A tyrosine on a helix of the target, a bacterial DUF4878 domain-containing protein, marks the site studied here. The site also includes acidic and nonpolar helical residues and nearby loops. The binder is a nanobody. All structures and binding effects described below come from computation rather than experiment.

Target sequence: MRRWGGLFLLPILFVFFLNACEEEESASPGPPEKHSRVYTLNEKYIIRGVANLLKEKGYADPKVDTEKGTVETDYIPAGNVRTKVVVTVKKLNQREREVTLLITTEKKVKEGWKAIKILEKPQYDKFFDEIEMQTYRELAKGY

Starting nanobody: QVQLQESGGGLVQAGGSLRLSCAASGNIDSSDVFGWYRQAPGKEREFVAAILIHGRGRYADSVKGRFTISRDNAKNTVYLQMNSLKPEDTAVYYCASPSDFYWGQGTQVTVSS

Backbone model:
């Protein structure tokens, strides 16, 4: 689990992307990309699951907007990098919900912050899997 | 409406095995996911396992490697194979459809030391 030890040892619960500090050395510049997955899970529990999952990852106060179906964080720093997460849940029909991740990662530079790409499809897939698992846990609590 | 009925609970000694069954009836075309949850006396209900329409199981850390969830779509039945049972597994086990919030009545599993 802690494959990236050393001075950038973020507690596992603070590192949505534990490799973020390590990967900043090989990161490329570029705007953040949206990634989506469709679930057949109730949006109320998806939103609760996302908010609680983000809290566990160190985003202490995710802002939930149930009318827009969004969960949005502030930036969280990890070394010279900071990350912000926006999750949008869109009802496609009676059964399907489209969950969209917009994860913005920025590197500290002399004149502020510059967007970089450090996440690939496997990291996004892992986050979508974590959202699914957390939603199952929220359903247990909702009864 | 969907009706869920659990069976297969009972008393078993530690280290033993049980297989739980969950028969689903009624209109289940909106329920692509089934799960098992459990509640021990004095504790909150917790997630145990879920099975996706694509047949992949998901497990709580406390049961991973010991429990296996499976599904027989022809019979609309979900199974939980429980091996290497521990006294800490003692609980009422509920079958559920997480997407539609349907729950069974529960089946008691008691693991003696």

Numbering runs sequentially along each chain and follows no antibody scheme. At the start, binder Val33, Phe47, Ala50 and Arg58 surround that tyrosine, target Tyr136. Each candidate makes swaps in the working design, the best nanobody so far.

## Candidate 1

With p.Tyr59Val in CDR2 and p.Phe101Lys in CDR3, predicted binding is essentially unchanged. Either residue at 59 only grazes target Met133. Phe101 rests against target Asn42, Tyr45, Leu139 and Tyr143, whereas lysine finds no lasting partner. The contacts do not explain why this loss is tolerated. Neither swap is kept.

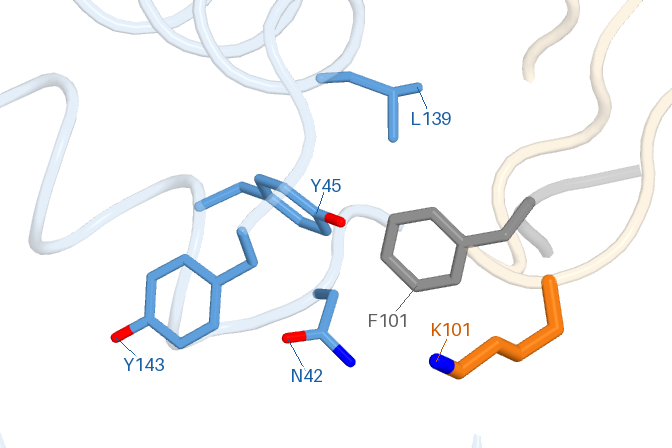
The p.Phe101Lys swap is shown with the old side chain gray, the new one orange, and target Asn42, Tyr45, Leu139 and Tyr143 blue. Each close-up shows one of several predicted models, with close polar atoms joined by dashes; only those that persist from model to model count as bonds in the text.

## Candidate 2

The pair p.Arg58His (CDR2) and p.Pro98Tyr (CDR3) is computed to be unfavorable and is dropped. Arg58 forms salt bridges with target Asp129 and Glu132, and Pro98 touches target Leu139. The variant cannot be placed reliably. Histidine's shorter reach or tyrosine's bulk could be responsible.

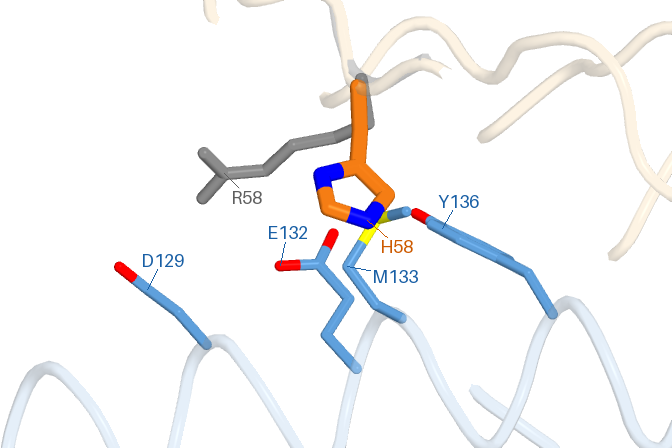
The p.Arg58His swap, overlaid on the earlier pose, appears with target Asp129, Glu132, Met133 and Tyr136.

## Candidate 3

The predicted effect of p.Ser30Tyr (CDR1) with p.Tyr59Phe is neutral. Position 30 has no stable target contact before or after, and 59 still just brushes target Met133. Both appear peripheral, and the working design stands.

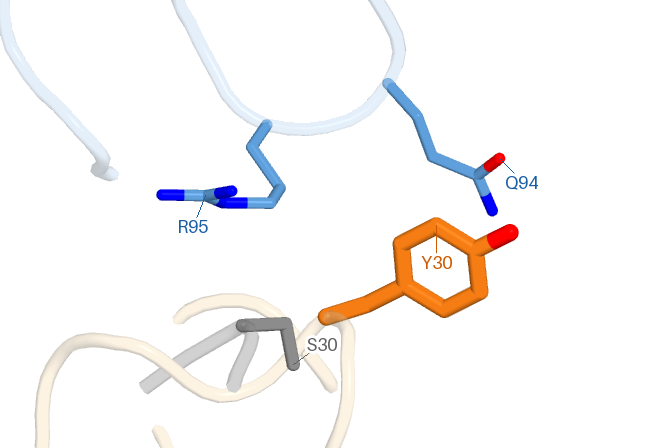
The p.Ser30Tyr swap is drawn with target Gln94 and Arg95.

## Candidate 4

Combining p.Ser30Glu, p.Ala50Asn, p.Tyr59Phe and p.Tyr102Arg makes the nanobody far less likely to bind, by the model, and the set is discarded. No dependable pose emerges. Of the replaced residues, only Ala50 in CDR2 sits firmly against the target, at Tyr136, so a larger polar group there is a plausible but unisolated cause.

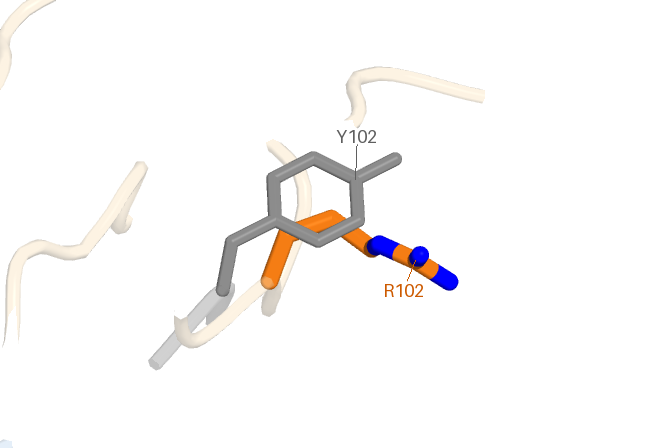
The p.Tyr102Arg swap has no target residue near enough to draw.

## Candidate 5

The set p.Asp29Trp, p.Val33Trp, p.Arg58Trp and p.Pro98Trp is strongly disfavored by the calculation and is not kept. The original residues, spread across all three CDRs, engage target residues including Arg95, Glu132, Tyr136 and Leu139. The variant's placement is uncertain. So many large rings at once may overcrowd the interface.

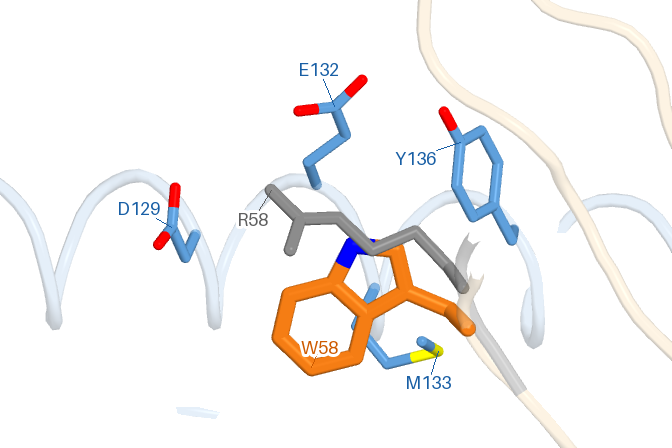
The p.Arg58Trp swap is shown with target Asp129, Glu132, Met133 and Tyr136.

## Candidate 6

On its own, p.Ala50Phe reduces predicted binding, so alanine stays. Its methyl group lies against target Tyr136, while the phenylalanine variant has no trustworthy pose. The space beside the target's ring is probably too small for another ring.

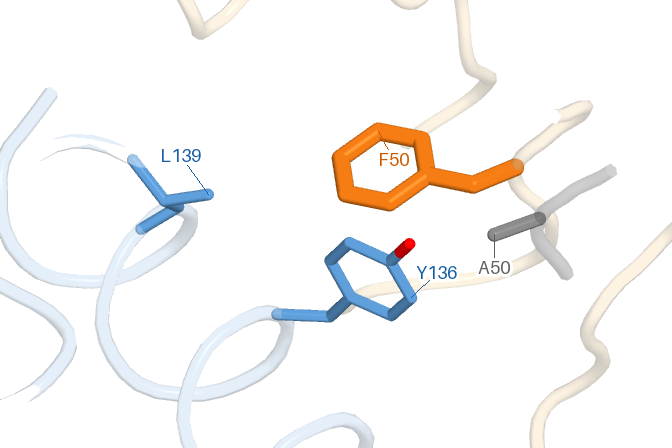
The p.Ala50Phe swap appears with target Tyr136 and Leu139.

## Candidate 7

After p.Asp29Gly (CDR1) and p.Arg58Glu, predicted binding is about the same. Position 29 loses its salt bridge to target Arg95, and 58 loses those to target Asp129 and Glu132. The nanobody shifts, bringing its Phe47 against target Arg137 and giving its Ile53 a backbone hydrogen bond to target Glu132. These gains may offset the lost charge pairs. Neither swap is adopted.

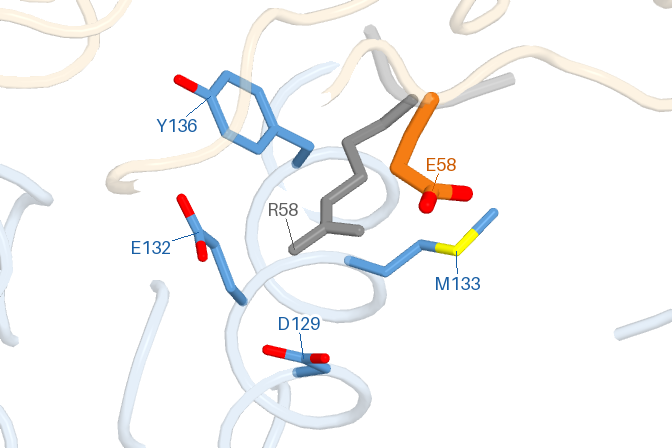
The p.Arg58Glu swap is drawn with target Asp129, Glu132, Met133 and Tyr136.

## Candidate 8

The CDR1 swaps p.Asp29Gln and p.Asp32Gly are computed to be neutral and are set aside. Gln29 gives up the salt bridge to target Arg95, Gly32 comes just within reach of target Thr40, and binder Phe101 leaves target Leu139. That salt bridge again seems dispensable, perhaps because water competes for the charges.

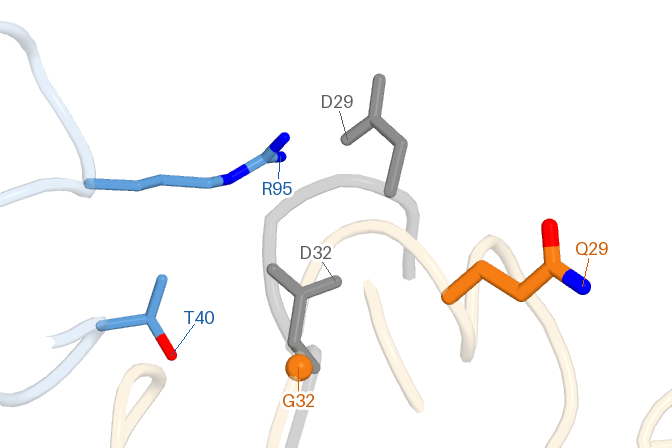
The p.Asp32Gly and p.Asp29Gln swaps appear with target Thr40 and Arg95.

## Candidate 9

For p.Asp29Ser with p.Arg58Lys, the predicted effect is negative, and both are dropped. The original residues both form salt bridges, but the variant's contacts cannot be assigned. Lysine preserves the positive charge, whereas the earlier glutamate pairing reverses it without penalty, so charge at 58 alone does not explain the result.

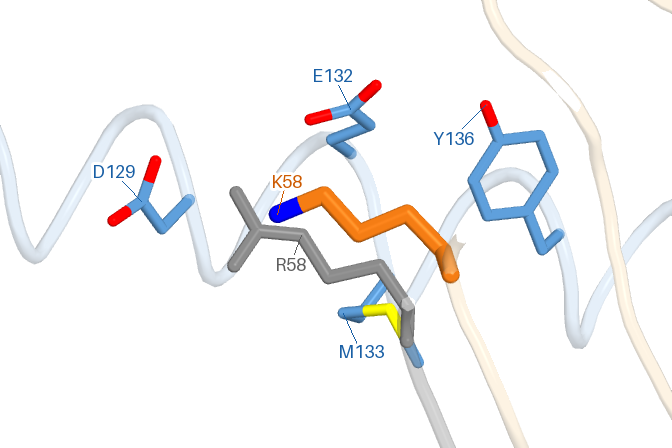
The p.Arg58Lys swap is shown with target Asp129, Glu132, Met133 and Tyr136.

## Candidate 10

The single swap p.Ala50Lys sharply reduces predicted binding and is rejected. Alanine's contact with target Tyr136 gives way to an unresolved pose. Lysine probably brings both excess length and a poorly solvated charge into a tight space.

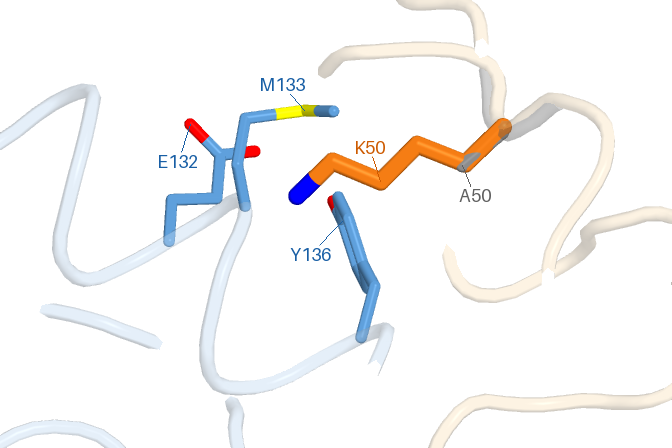
The p.Ala50Lys swap, overlaid on the earlier pose, appears with target Glu132, Met133 and Tyr136.

## Candidate 11

With p.Arg58Tyr and p.Ser99Ala (CDR3), predicted binding is improved. Tyr58 gives up arginine's salt bridges, stays against target Met133, and both touches and hydrogen-bonds to target Arg137. Ala99 settles onto target Thr40, which serine only skims, and binder Ile53 gains a backbone hydrogen bond to target Glu132. An aromatic ring with a polar tip may suit this mixed surface, though either swap could supply the gain. Both enter the working design.

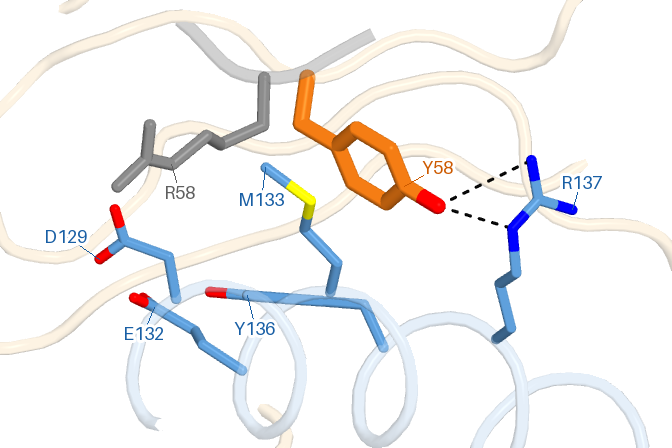
The p.Arg58Tyr swap is drawn with target Asp129, Glu132, Met133, Tyr136 and Arg137.

## Candidate 12

Together, p.Asp29Ser, p.Tyr58Trp, p.Pro98Leu and p.Phe101Val are favored by the calculation, and all are carried forward. Ser29 touches target Arg95 without a salt bridge. Trp58 leaves target Arg137 to cover target Asp129, Glu132, Met133 and Tyr136, hydrogen-bonding to Glu132. Its indole offers both a broad face and a hydrogen-bond donor.

Leu98 retains proline's contacts with target Leu41, Tyr136 and Leu139 and the main-chain hydrogen bond with target Asn42. Val101 keeps target Asn42 and Tyr45 and adds Leu139, while binder Ile53 loses its bond to target Glu132. Better packing may explain the gain, but no swap is isolated.

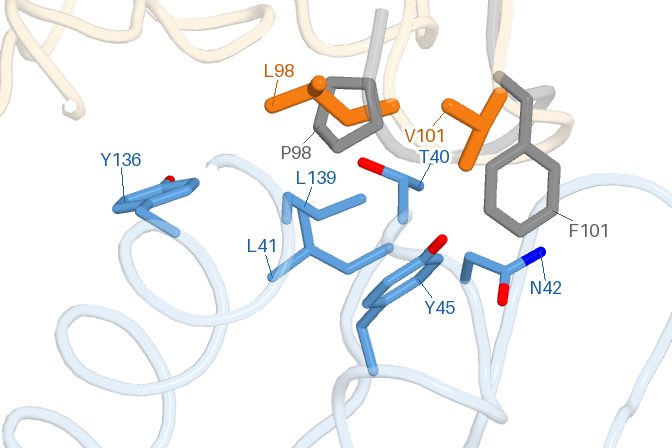
The p.Pro98Leu and p.Phe101Val swaps appear with target Thr40, Leu41, Asn42, Tyr45, Tyr136 and Leu139.

## Candidate 13

A nanobody carrying p.Ser31Thr (CDR1) and p.Asp100Thr (CDR3) is more likely to bind, by the model, and becomes the working design. Position 31 loses a backbone hydrogen bond to target Thr40, and 100 loses a hydrogen bond to target Gln94. The threonines' faint contacts do not explain the gain. It may be indirect, since binder Ala99 gains contact with target Thr40 and Leu41.

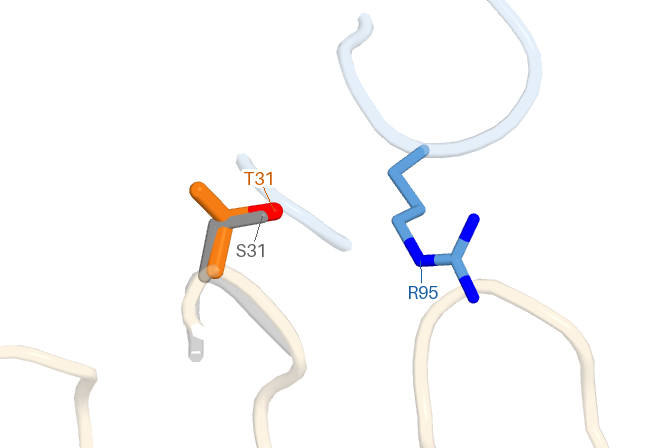
The p.Ser31Thr swap is shown with target Arg95.

## Candidate 14

The pair p.Leu52Phe (CDR2) and p.Leu98Val is computed to be strongly unfavorable and is discarded. Phe52 leans on target Glu132, which leucine only grazes. Val98 keeps the nonpolar partners of Leu98 but lacks the main-chain hydrogen bond with target Asn42. Valine branches next to the backbone and may disturb that pairing, although Phe52 could also contribute.

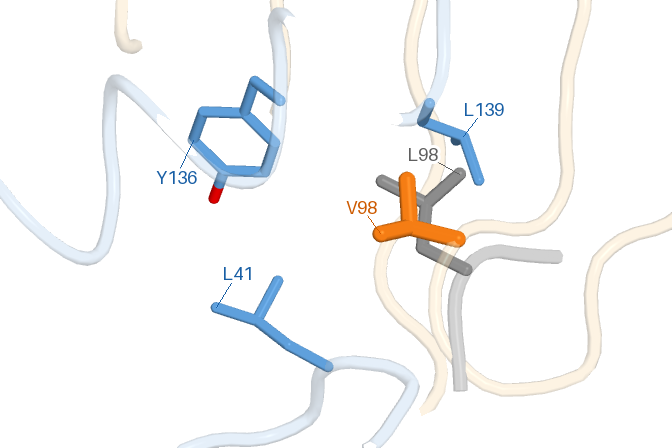
The p.Leu98Val swap is drawn with target Leu41, Tyr136 and Leu139.

## Candidate 15

With p.Ala50Ile, p.Leu98Val, p.Thr100Leu and p.Val101Tyr, predicted binding is greatly reduced, and none is kept. The nanobody moves on the target. Ile50 reaches target Ala140 as well as Tyr136, Val98 loses target Leu41, Tyr136 and the Asn42 bond, and Leu100 makes only glancing contact. Tyr101 hydrogen-bonds to target Tyr45 but leaves Asn42 and Leu139. Added bulk at 50 or 101 may push CDR3 out of register.

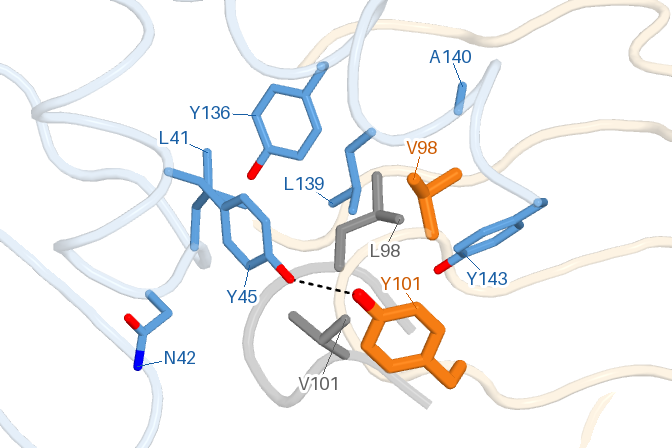
The p.Leu98Val and p.Val101Tyr swaps appear with target Leu41, Asn42, Tyr45, Tyr136, Leu139, Ala140 and Tyr143.

## Candidate 16

For p.Val33Thr in CDR1, the predicted effect is strongly positive, and the swap is kept. Valine simply rests on target Thr40. Threonine hydrogen-bonds to both the backbone and side chain of that residue and also touches target Leu41. A hydroxyl in place of a methyl probably satisfies the loop's polar groups without adding bulk. Elsewhere, binder Gln39 gains a hydrogen bond to the backbone of target Tyr143, while binder Asp32 loses a salt bridge to target Arg95.

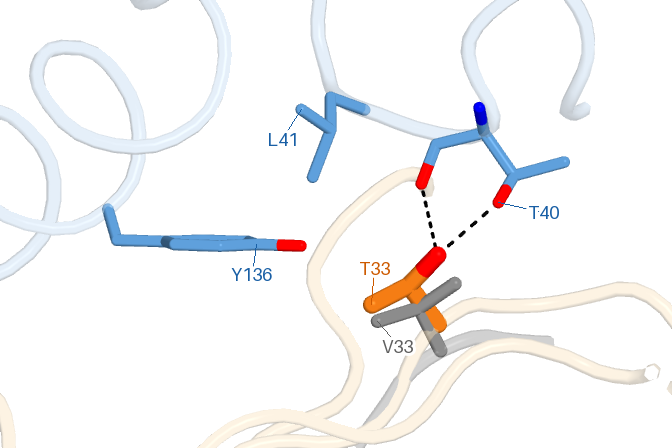
The p.Val33Thr swap is shown with target Thr40, Leu41 and Tyr136.

## Candidate 17

Introducing p.Leu98Phe and p.Thr100Glu is heavily disfavored by the calculation, so the working design stands. Phe98 keeps leucine's nonpolar partners but loses the main-chain bond with target Asn42, and Glu100 touches target Gln94 instead of Arg95. Binder Gln39 and Arg45 both lose target Tyr143. Since the valine variants also lack the Asn42 bond, side-chain shape at 98 may govern it, though no candidate changes 98 alone.

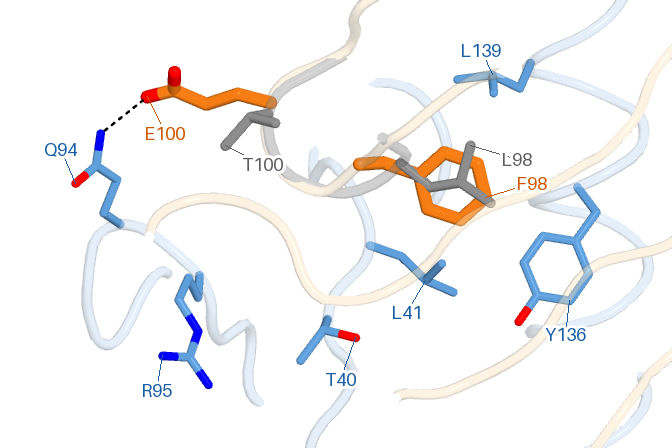
The p.Leu98Phe and p.Thr100Glu swaps appear with target Thr40, Leu41, Gln94, Arg95, Tyr136 and Leu139.

## Candidate 18

The combination of p.Ser29Arg, p.Thr31Ser, p.Trp58Tyr and p.Ala99Gly reduces predicted binding and is dropped. Arg29 puts a positive charge beside target Arg95, and Tyr58 hydrogen-bonds to target Arg137 instead of Glu132. Gly99 keeps its backbone bond to target Asn42 but loses alanine's contacts with target Thr40, Leu41 and Arg95. Repulsion and lost packing may outweigh the backbone bond that Ser31 regains with target Thr40.

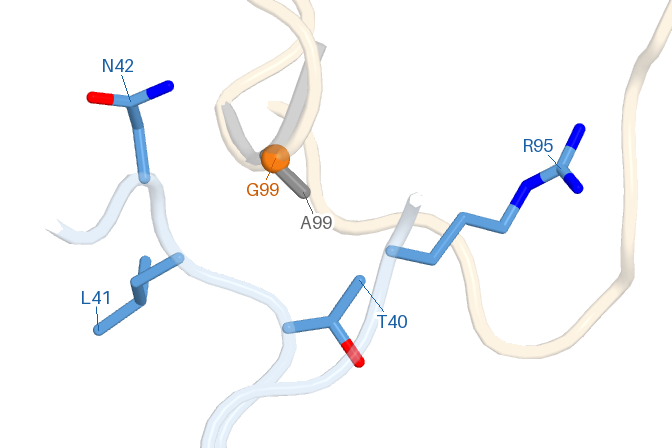
The p.Ala99Gly swap is drawn with target Thr40, Leu41, Asn42 and Arg95.

## The final design

Candidate 16 is the best overall and, by the model, is far more likely to bind than the starting nanobody. Its confidently predicted complex carries p.Asp29Ser, p.Ser31Thr, p.Val33Thr, p.Arg58Trp, p.Pro98Leu, p.Ser99Ala, p.Asp100Thr and p.Phe101Val.

Final sequence: QVQLQESGGGLVQAGGSLRLSCAASGNISSTDTFGWYRQAPGKEREFVAAILIHGRGWYADSVKGRFTISRDNAKNTVYLQMNSLKPEDTAVYYCASLATVYWGQGTQVTVSS

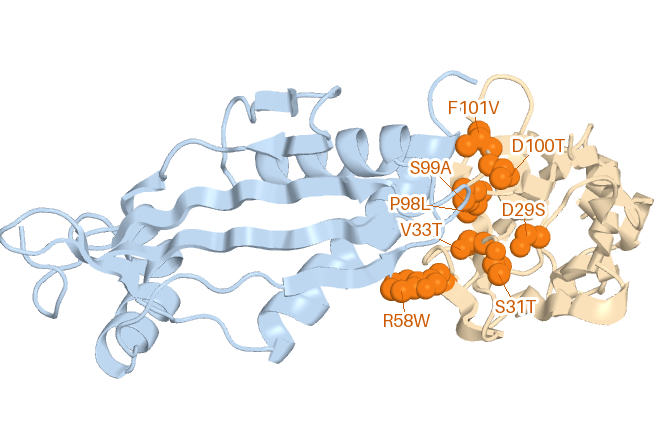
The whole final complex shows the target in pale blue and the binder in pale orange, with side chains that differ from the start as orange spheres.

## What the target wants

The predictions favor a binder that surrounds target Tyr136 with aromatic and aliphatic side chains: Tyr37, Phe47, Trp58, Leu98 and a small Ala50. Along the target loop from Thr40 to Asn42, they favor a compact hydroxyl-bearing residue at binder position 33, the only gain traced to a single swap, together with backbone hydrogen bonds from Leu98 and Ala99. Binder Val101 covers target Tyr45 and Leu139, while framework Gln39, Arg45 and Trp103 hold target Tyr143. Small uncharged residues at binder positions 29 and 100 suffice beside target Arg95, and the starting salt bridges appear replaceable.

The clearest thing to avoid is a larger side chain at binder position 50. On the weaker evidence of combined swaps, the predictions also disfavor valine or phenylalanine at 98, arginine at 29, glycine at 99, and many bulky rings added at once.